Researcher: The target is an acyl carrier protein from Nostocales: MSNAEQLNIERTVLELLEYFVCEAGQKPQLTDILIDDLKVDGDDFGMDFVLELQRKFQIKIPAKEWNEVFTVQDVVNLVKRFYQ

The starting binder is a nanobody, numbered sequentially along its chain: QVQLQESGGGLVQPGGSLRLSCAASGFTFSDYAMGWFRQAPGKEREFVAASIVSPFLRNYADSVKGRFTISTDNAKNTVYLQMNSLNSGDTAVYYCAATTAEYLLSPRPEEYDYWGQGTQVTVSS

Predicted structure:
Amino acid sequence: MSNAEQLNIERTVLELLEYFVCEAGQKPQLTDILIDDLKVDGDDFGMDFVLELQRKFQIKIPAKEWNEVFTVQDVVNLVKRFYQ
Amino acid sequence: QVQLQESGGGLVQPGGSLRLSCAASGFTFSDYAMGWFRQAPGKEREFVAASIVSPFLRNYADSVKGRFTISTDNAKNTVYLQMNSLNSGDTAVYYCAATTAEYLLSPRPEEYDYWGQGTQVTVSS
């Protein structure tokens, strides 16, 4: 995986999080905790975010993999594992 | 040897609340997605909610969003359904179900491999 592909994954994840969960003017950071810092609510945003993420990268991630995801960096790392 | 045991059903007034529990055994809880389904007399089983162990990924039927909350306690191998603002349309037998967490949380009952015996919830005025 090229450095450009890695940066594109990071950018896309951050852009999707900003779109789905962040308040105006809030920018997500790789160190942010999804539930505690970004207030991601699996009741409202989890499935929609995951479906859009999978569509954008044309990947399928087993639902159980999300059990180990806590931070934005964890999302990026998970996408890298399933991307090509 | 997989066992799912529901509890917490009963009679409740409209606007009331109930909490259902489902204790699971015979599998590694974190490898599965847990779901709640319900069936009223003369109707097909209807999806209510599903979750993995993490609170990040949950799915709800539109008819219960904002009123019902699914949650898990991995240490107790237990899934819960908190039901608030109950109305007569919520009257049904509620079933706990389990499927491997290899795919996203499905609302289709045929994709669930294991089922509990059900617990009755009755909302009456």
């Amino acid at each position: 995986m090229s450095n450009a592909e890695q940066l594109n994954i990071e950018r896309t994840v951050l852009e999707l999080l900003e779109y789905f969960v962040c308040e105006a003017g809030q920018k997500p950071q790789l160190t942010d905790i999804l539930i505690d810092d970004l207030k991601v609510d699996g009741d409202d945003f989890g499935m929609d975010f995951v479906l859009e993420l999978q569509r954008k990268f044309q990947i399928k991630i087993p639902a159980k993999e999300w059990n180990e995801v806590f931070t934005v960096q964890d999302v990026v790392n998970l996408v890298k594992r399933f991307y090509q | 040897q997989v066992q799912l045991q529901e509890s917490g059903g009963g009679l409740v007034q409209p606007g009331g609340s109930l909490r259902l529990s489902c204790a699971a055994s015979g599998f590694t809880f974190s490898d599965y997605a847990m779901g709640w389904f319900r069936q009223a007399p003369g109707k097909e089983r209807e999806f209510v909610a599903a979750s993995i162990v993490s609170p990040f990924l949950r799915n709800y039927a539109d008819s219960v969003k904002g009123r019902f909350t699914i949650s898990t306690d991995n240490a107790k191998n237990t899934v819960y359904l908190q039901m608030n603002s109950l109305n007569s349309g919520d009257t049904a037998v509620y079933y706990c179900a389990a499927t491997t967490a290899e795919y996203l949380l499905s609302p289709r009952p045929e994709e669930y491999d294991y089922w509990g015996q059900g617990t009755q919830v009755t909302v009456s005025s």

Where do they meet?

Modeller: At a mostly helical site. The binder's CDR2 lies against target Leu34, Ile35, Trp66 and Asn67, while CDR3 reaches target Val50, Ala63 and Lys64. All structures and binding effects here are computed, not measured.

Researcher: Does swapping binder Asn59 to Ser make it bind less or more avidly?

Modeller: Less avidly, by prediction, so the starting design remains our baseline, the best so far. Asn59, in CDR2, rests against target Met47, while the shorter serine finds no lasting partner. New polar contacts form elsewhere, but binder Tyr60 loses its hydrogen bond to target Asp43, and binder Glu102 its salt bridge to target Lys64.

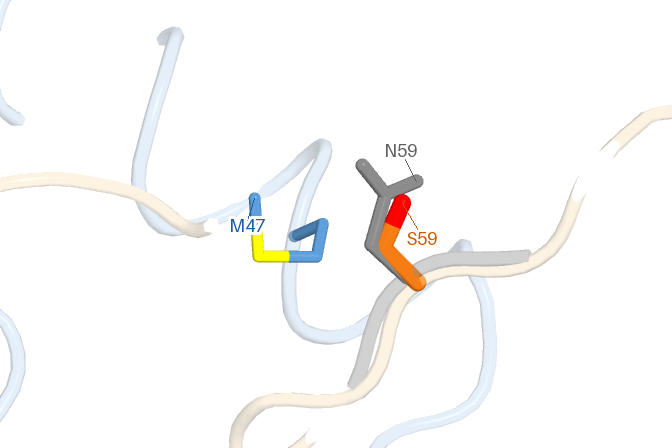
Binder Asn59 to Ser beside target Met47, with the old side chain gray, the new one orange and the target blue. Dashes in these pictures mark polar contacts in a single prediction; the text goes by what most predictions agree on, which may be fewer bonds.

Researcher: Does Ile52 to Tyr, also in CDR2, raise binding?

Modeller: No, it is predicted to lower it sharply. Ile52 nestles against target Ala63, Trp66 and Asn67. Tyrosine may be too bulky there, though the variant cannot be placed reliably enough to tell.

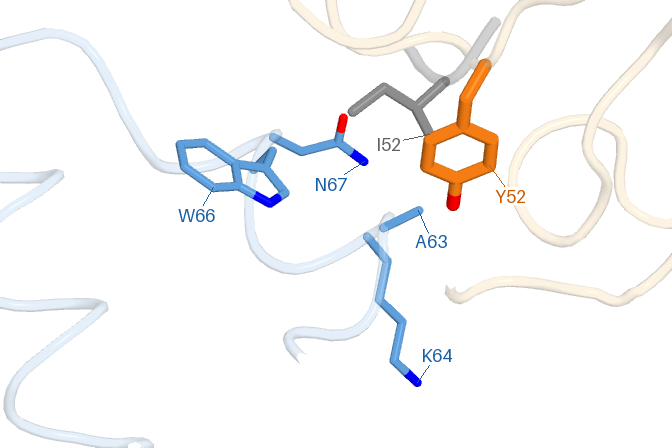
Binder Ile52 to Tyr, with target Ala63, Lys64, Trp66 and Asn67.

Researcher: How would you sort CDR2's Pro55 to Thr: stronger, weaker or unchanged?

Modeller: Much weaker, as modelled. Pro55 touches target Ile35, and its ring restricts the backbone. Threonine may loosen the loop, but there is no dependable structure to show it.

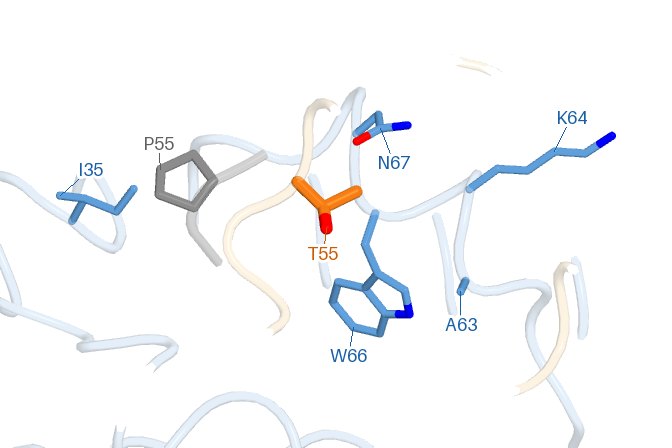
Binder Pro55 to Thr, overlaid on the earlier design's pose, with target Ile35, Trp66 and Asn67.

Researcher: Is binding diminished by Leu57 to Ile, in the same loop?

Modeller: Yes, predicted binding is diminished. Leucine contacts target Met47, Val50, Ala63 and Trp66, whereas isoleucine meets Gly46 and Trp66. Binder Ile52 and Val53 also lose contacts with target Asn67, suggesting that branching nearer the backbone shifts the loop.

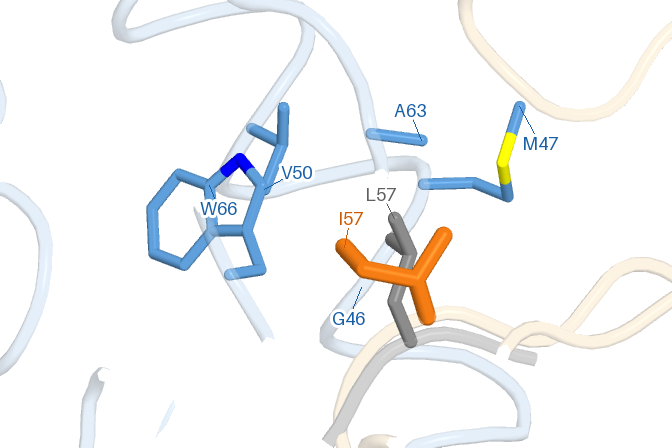
Binder Leu57 to Ile, with target Gly46, Met47, Val50, Ala63 and Trp66.

Researcher: Imagine changing only binder Phe56 to Leu. How would affinity compare?

Modeller: Computed affinity is higher, and this becomes the baseline. In CDR2, phenylalanine lies against target Leu34, Val40, Gly46, Phe49, Val50 and Trp66. Leucine keeps Leu34 and Val40 and trades the rest for Ile35, Phe45 and Val69. A smaller, more flexible side chain seems to fit this hydrophobic patch better.

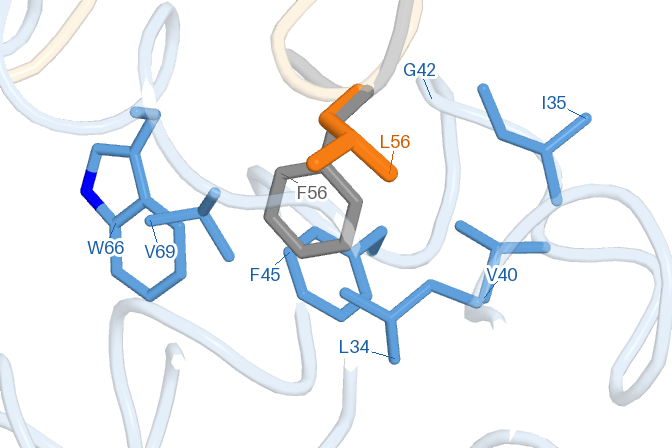
Binder Phe56 to Leu, with target Leu34, Ile35, Val40, Phe45, Trp66 and Val69.

Researcher: What's the likely effect of Arg58 to Gln in CDR2?

Modeller: A predicted gain in binding, so it joins Leu56 in the baseline. Arginine only grazes target Gly42 and Asp43. Glutamine settles against Gly42 with a hydrogen bond between their backbones, and binder Tyr60 gains a backbone hydrogen bond to target Asp43. The benefit may come from better seating of the main chain.

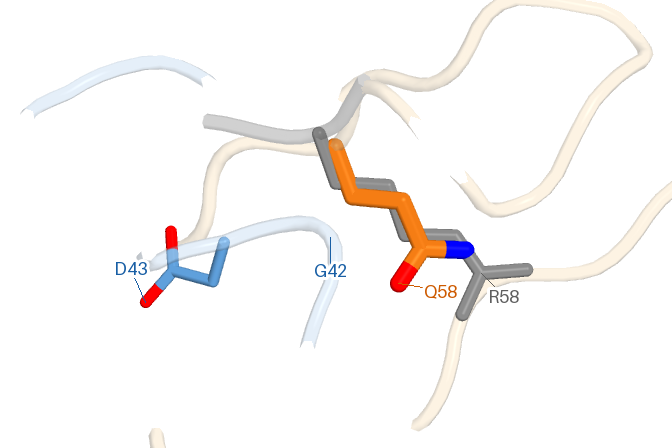
Binder Arg58 to Gln, with target Gly42 and Asp43.

Researcher: With Pro55 to Asn, does the nanobody bind less or more avidly?

Modeller: Far less avidly, the prediction says. Asparagine gives up proline's contact with target Ile35 and merely brushes Gly42. Next door, binder Leu56 leaves target Ile35 and Val40 and picks up Trp66, so the disturbance spreads.

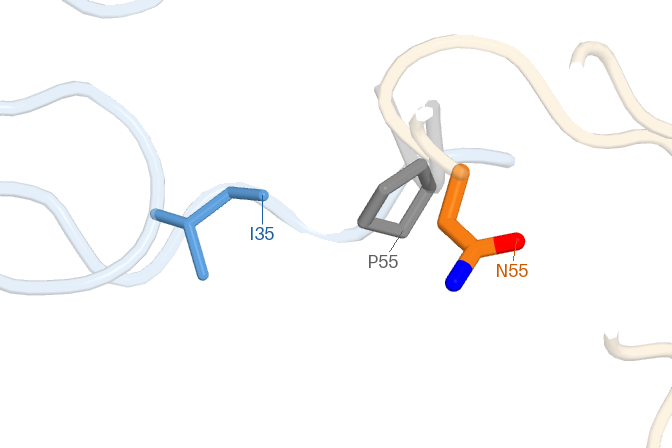
Binder Pro55 to Asn, with target Ile35.

Researcher: Say whether Glu102 to Asp, in CDR3, raises binding.

Modeller: It doesn't; modelled binding is flat, and Glu102 stays. Its backbone hydrogen bond to target Ala63 gives way to glancing contact with Pro62, Ala63 and Lys64, apparently at little cost.

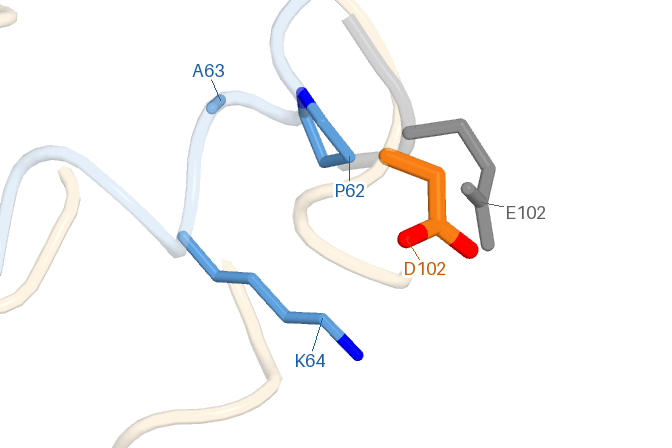
Binder Glu102 to Asp, with target Pro62, Ala63 and Lys64.

Researcher: This round pairs Thr99 to Val with Tyr103 to Asp, both in CDR3. Stronger, weaker or unchanged?

Modeller: A stronger binder, by prediction, and both swaps enter the baseline. Position 99 has no stable target contact either way. Tyr103 leans on target Lys60, whereas aspartate pairs with its positive charge in a salt bridge. Binder Glu102 also regains its bridge to target Lys64, and binder Ala101 its packing against target Ala63. Charge pairing is a plausible cause, but neither swap is tested alone.

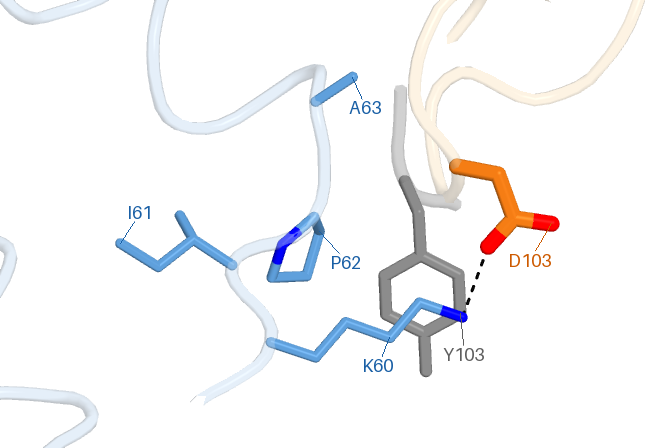
Binder Tyr103 to Asp, with target Lys60, Ile61, Pro62 and Ala63.

Researcher: Is binding diminished by binder Ile52 to Phe?

Modeller: Yes, the predicted drop is large. Of isoleucine's target partners, phenylalanine keeps only Ala63, and binder Val53 and Ser54 lose contacts with target Asn67. As with tyrosine, the ring probably doesn't fit.

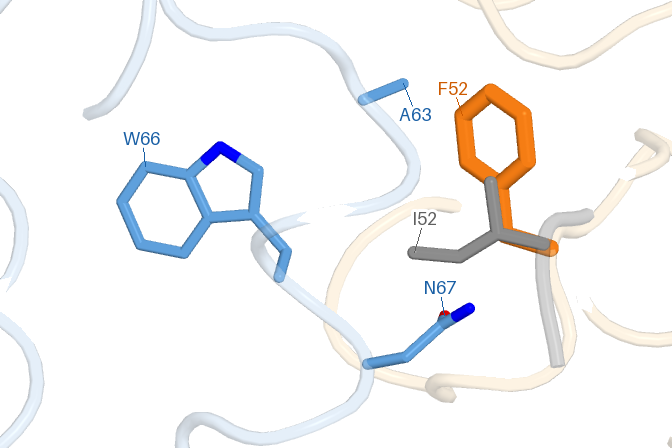
Binder Ile52 to Phe, with target Ala63, Trp66 and Asn67.

Researcher: Suppose the only difference is Val53 to Leu in CDR2. How does affinity compare?

Modeller: Expected affinity is roughly unchanged, so valine stays. Both residues bond to target Asn67 through the backbone, which may explain why the extra carbon matters little.

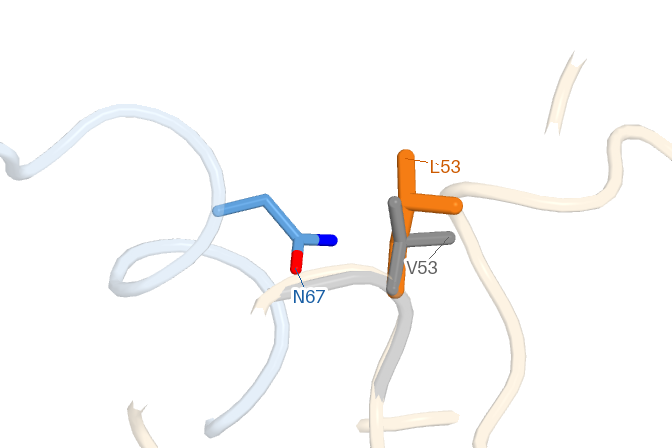
Binder Val53 to Leu, with target Asn67.

Researcher: What should I expect from binder Pro55 to Tyr?

Modeller: A large predicted loss. Tyrosine leaves target Ile35 and only skims Gly42. Binder Leu56 loses Ile35 too, and binder Tyr60 loses its backbone hydrogen bond to target Asp43, much as with asparagine.

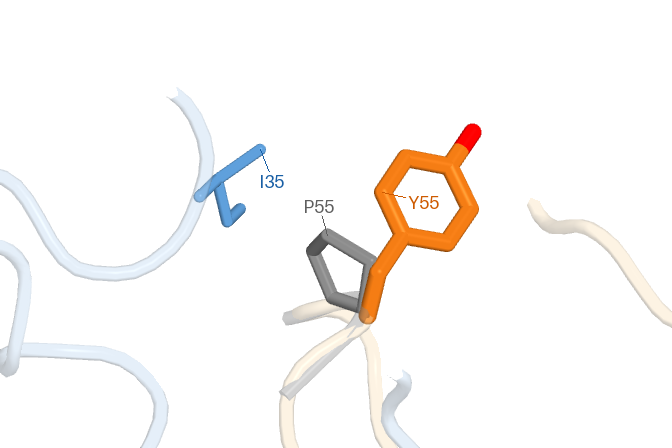
Binder Pro55 to Tyr, with target Ile35.

Researcher: Does a binder with both Ile52 to Thr and Pro55 to Gly hold on less or more avidly?

Modeller: Far less avidly, as computed. Thr52 retains target Ala63 but not Trp66 or Asn67, while Gly55 loses target Ile35 and scarcely reaches Gly42. Less hydrophobic surface and a floppier loop could both contribute, and this round cannot separate them.

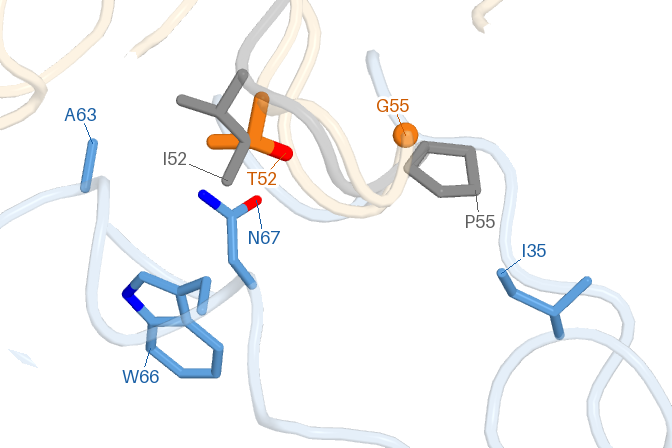
Binder Ile52 to Thr and Pro55 to Gly, with target Ile35, Ala63, Trp66 and Asn67.

Researcher: Does binder Leu56 to Thr raise binding?

Modeller: No, predicted binding falls steeply. Threonine keeps target Phe45 but loses Leu34, Ile35, Val40 and Val69, and the binder's polar links to target Gly42 and Asp43 break. Although leucine improves on the larger phenylalanine, threonine is probably too short and polar for this patch.

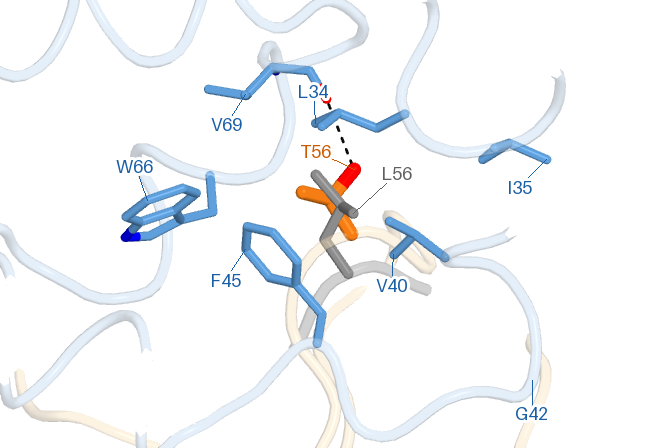
Binder Leu56 to Thr, with target Leu34, Ile35, Val40, Phe45 and Val69.

Researcher: Sort binder Ile52 to Phe plus Val53 to Asn: stronger, weaker or unchanged?

Modeller: Much weaker, by prediction. Phe52 again holds only target Ala63, and the backbone hydrogen bonds from binder positions 30, 53 and 54 to target Asn67 all disappear. Phe52 is already very costly alone, so Asn53's share is unclear.

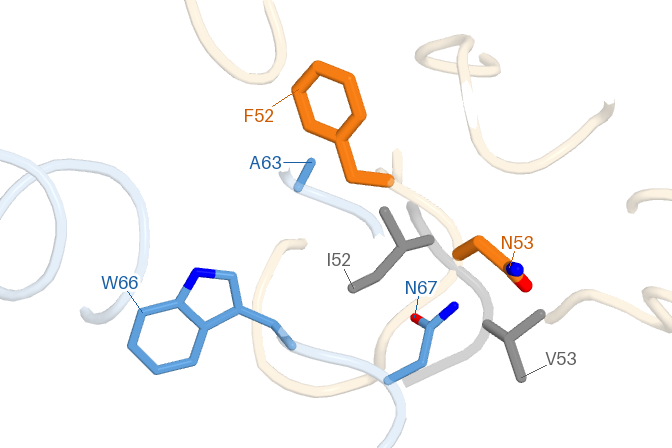
Binder Ile52 to Phe and Val53 to Asn, with target Ala63, Trp66 and Asn67.

Researcher: Does binder Pro55 to Phe diminish binding?

Modeller: Yes, greatly, in the model. Phenylalanine touches target Ile35 as proline does, yet binder Leu56 loses its own contact there. That suggests proline also shapes the loop to position its neighbour.

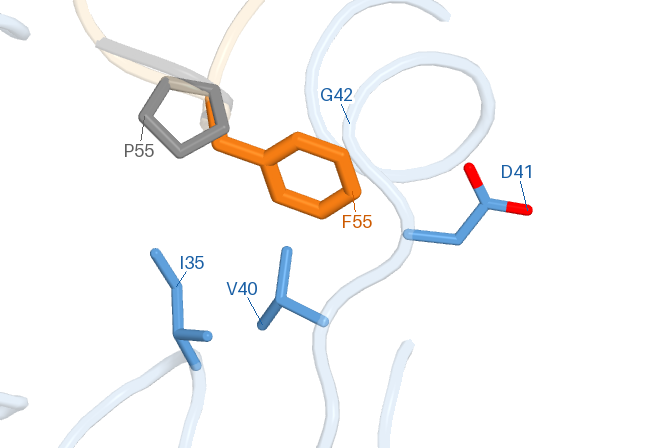
Binder Pro55 to Phe, with target Ile35, Val40, Asp41 and Gly42.

Researcher: Imagine binder Glu102 to Asp again, now beside Asp103. How would affinity compare?

Modeller: Predicted affinity is comparable, and the baseline stands. This time the shorter aspartate keeps the backbone hydrogen bond to target Ala63 but drops the salt bridge to Lys64, so that bridge appears dispensable.

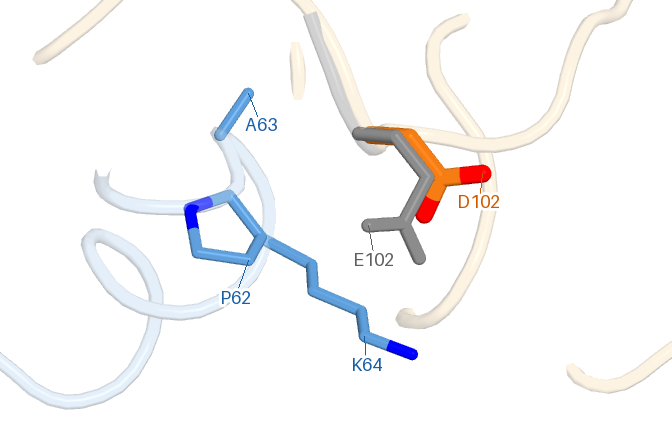
Binder Glu102 to Asp, with target Pro62, Ala63 and Lys64.

Researcher: Which design comes out best overall?

Modeller: The one carrying Phe56 to Leu, Arg58 to Gln, Thr99 to Val and Tyr103 to Asp, predicted to bind far better than the start: QVQLQESGGGLVQPGGSLRLSCAASGFTFSDYAMGWFRQAPGKEREFVAASIVSPLLQNYADSVKGRFTISTDNAKNTVYLQMNSLNSGDTAVYYCAAVTAEDLLSPRPEEYDYWGQGTQVTVSS

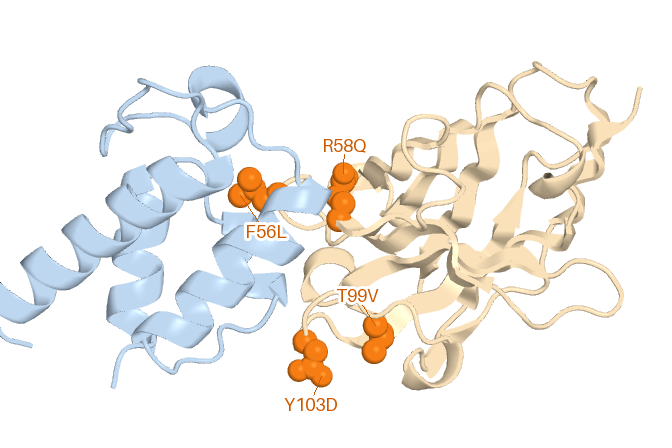
The whole final complex, with the target pale blue, the binder pale orange and side chains that differ from the start as orange spheres.

Researcher: What does this target want from a binder?

Modeller: The predictions favor a closely fitted, aliphatic CDR2: Ile52 and Leu57 against target Ala63 and Trp66, Pro55 against target Ile35, and Leu56 in the patch around target Leu34, Val40 and Phe45. Backbone hydrogen bonds surround this core, linking binder Ser30, Val53 and Ser54 to target Asn67, binder Gln58 to target Gly42, and binder Ala101 to target Ala63 and Lys64. In CDR3 they favor an acidic residue at 103 facing target Lys60, at least alongside binder Val99.

The binder tolerates leucine at 53 and aspartate at 102. The predictions argue against aromatic rings at 52, replacing Pro55, a short polar residue at 56, isoleucine at 57 and serine at 59.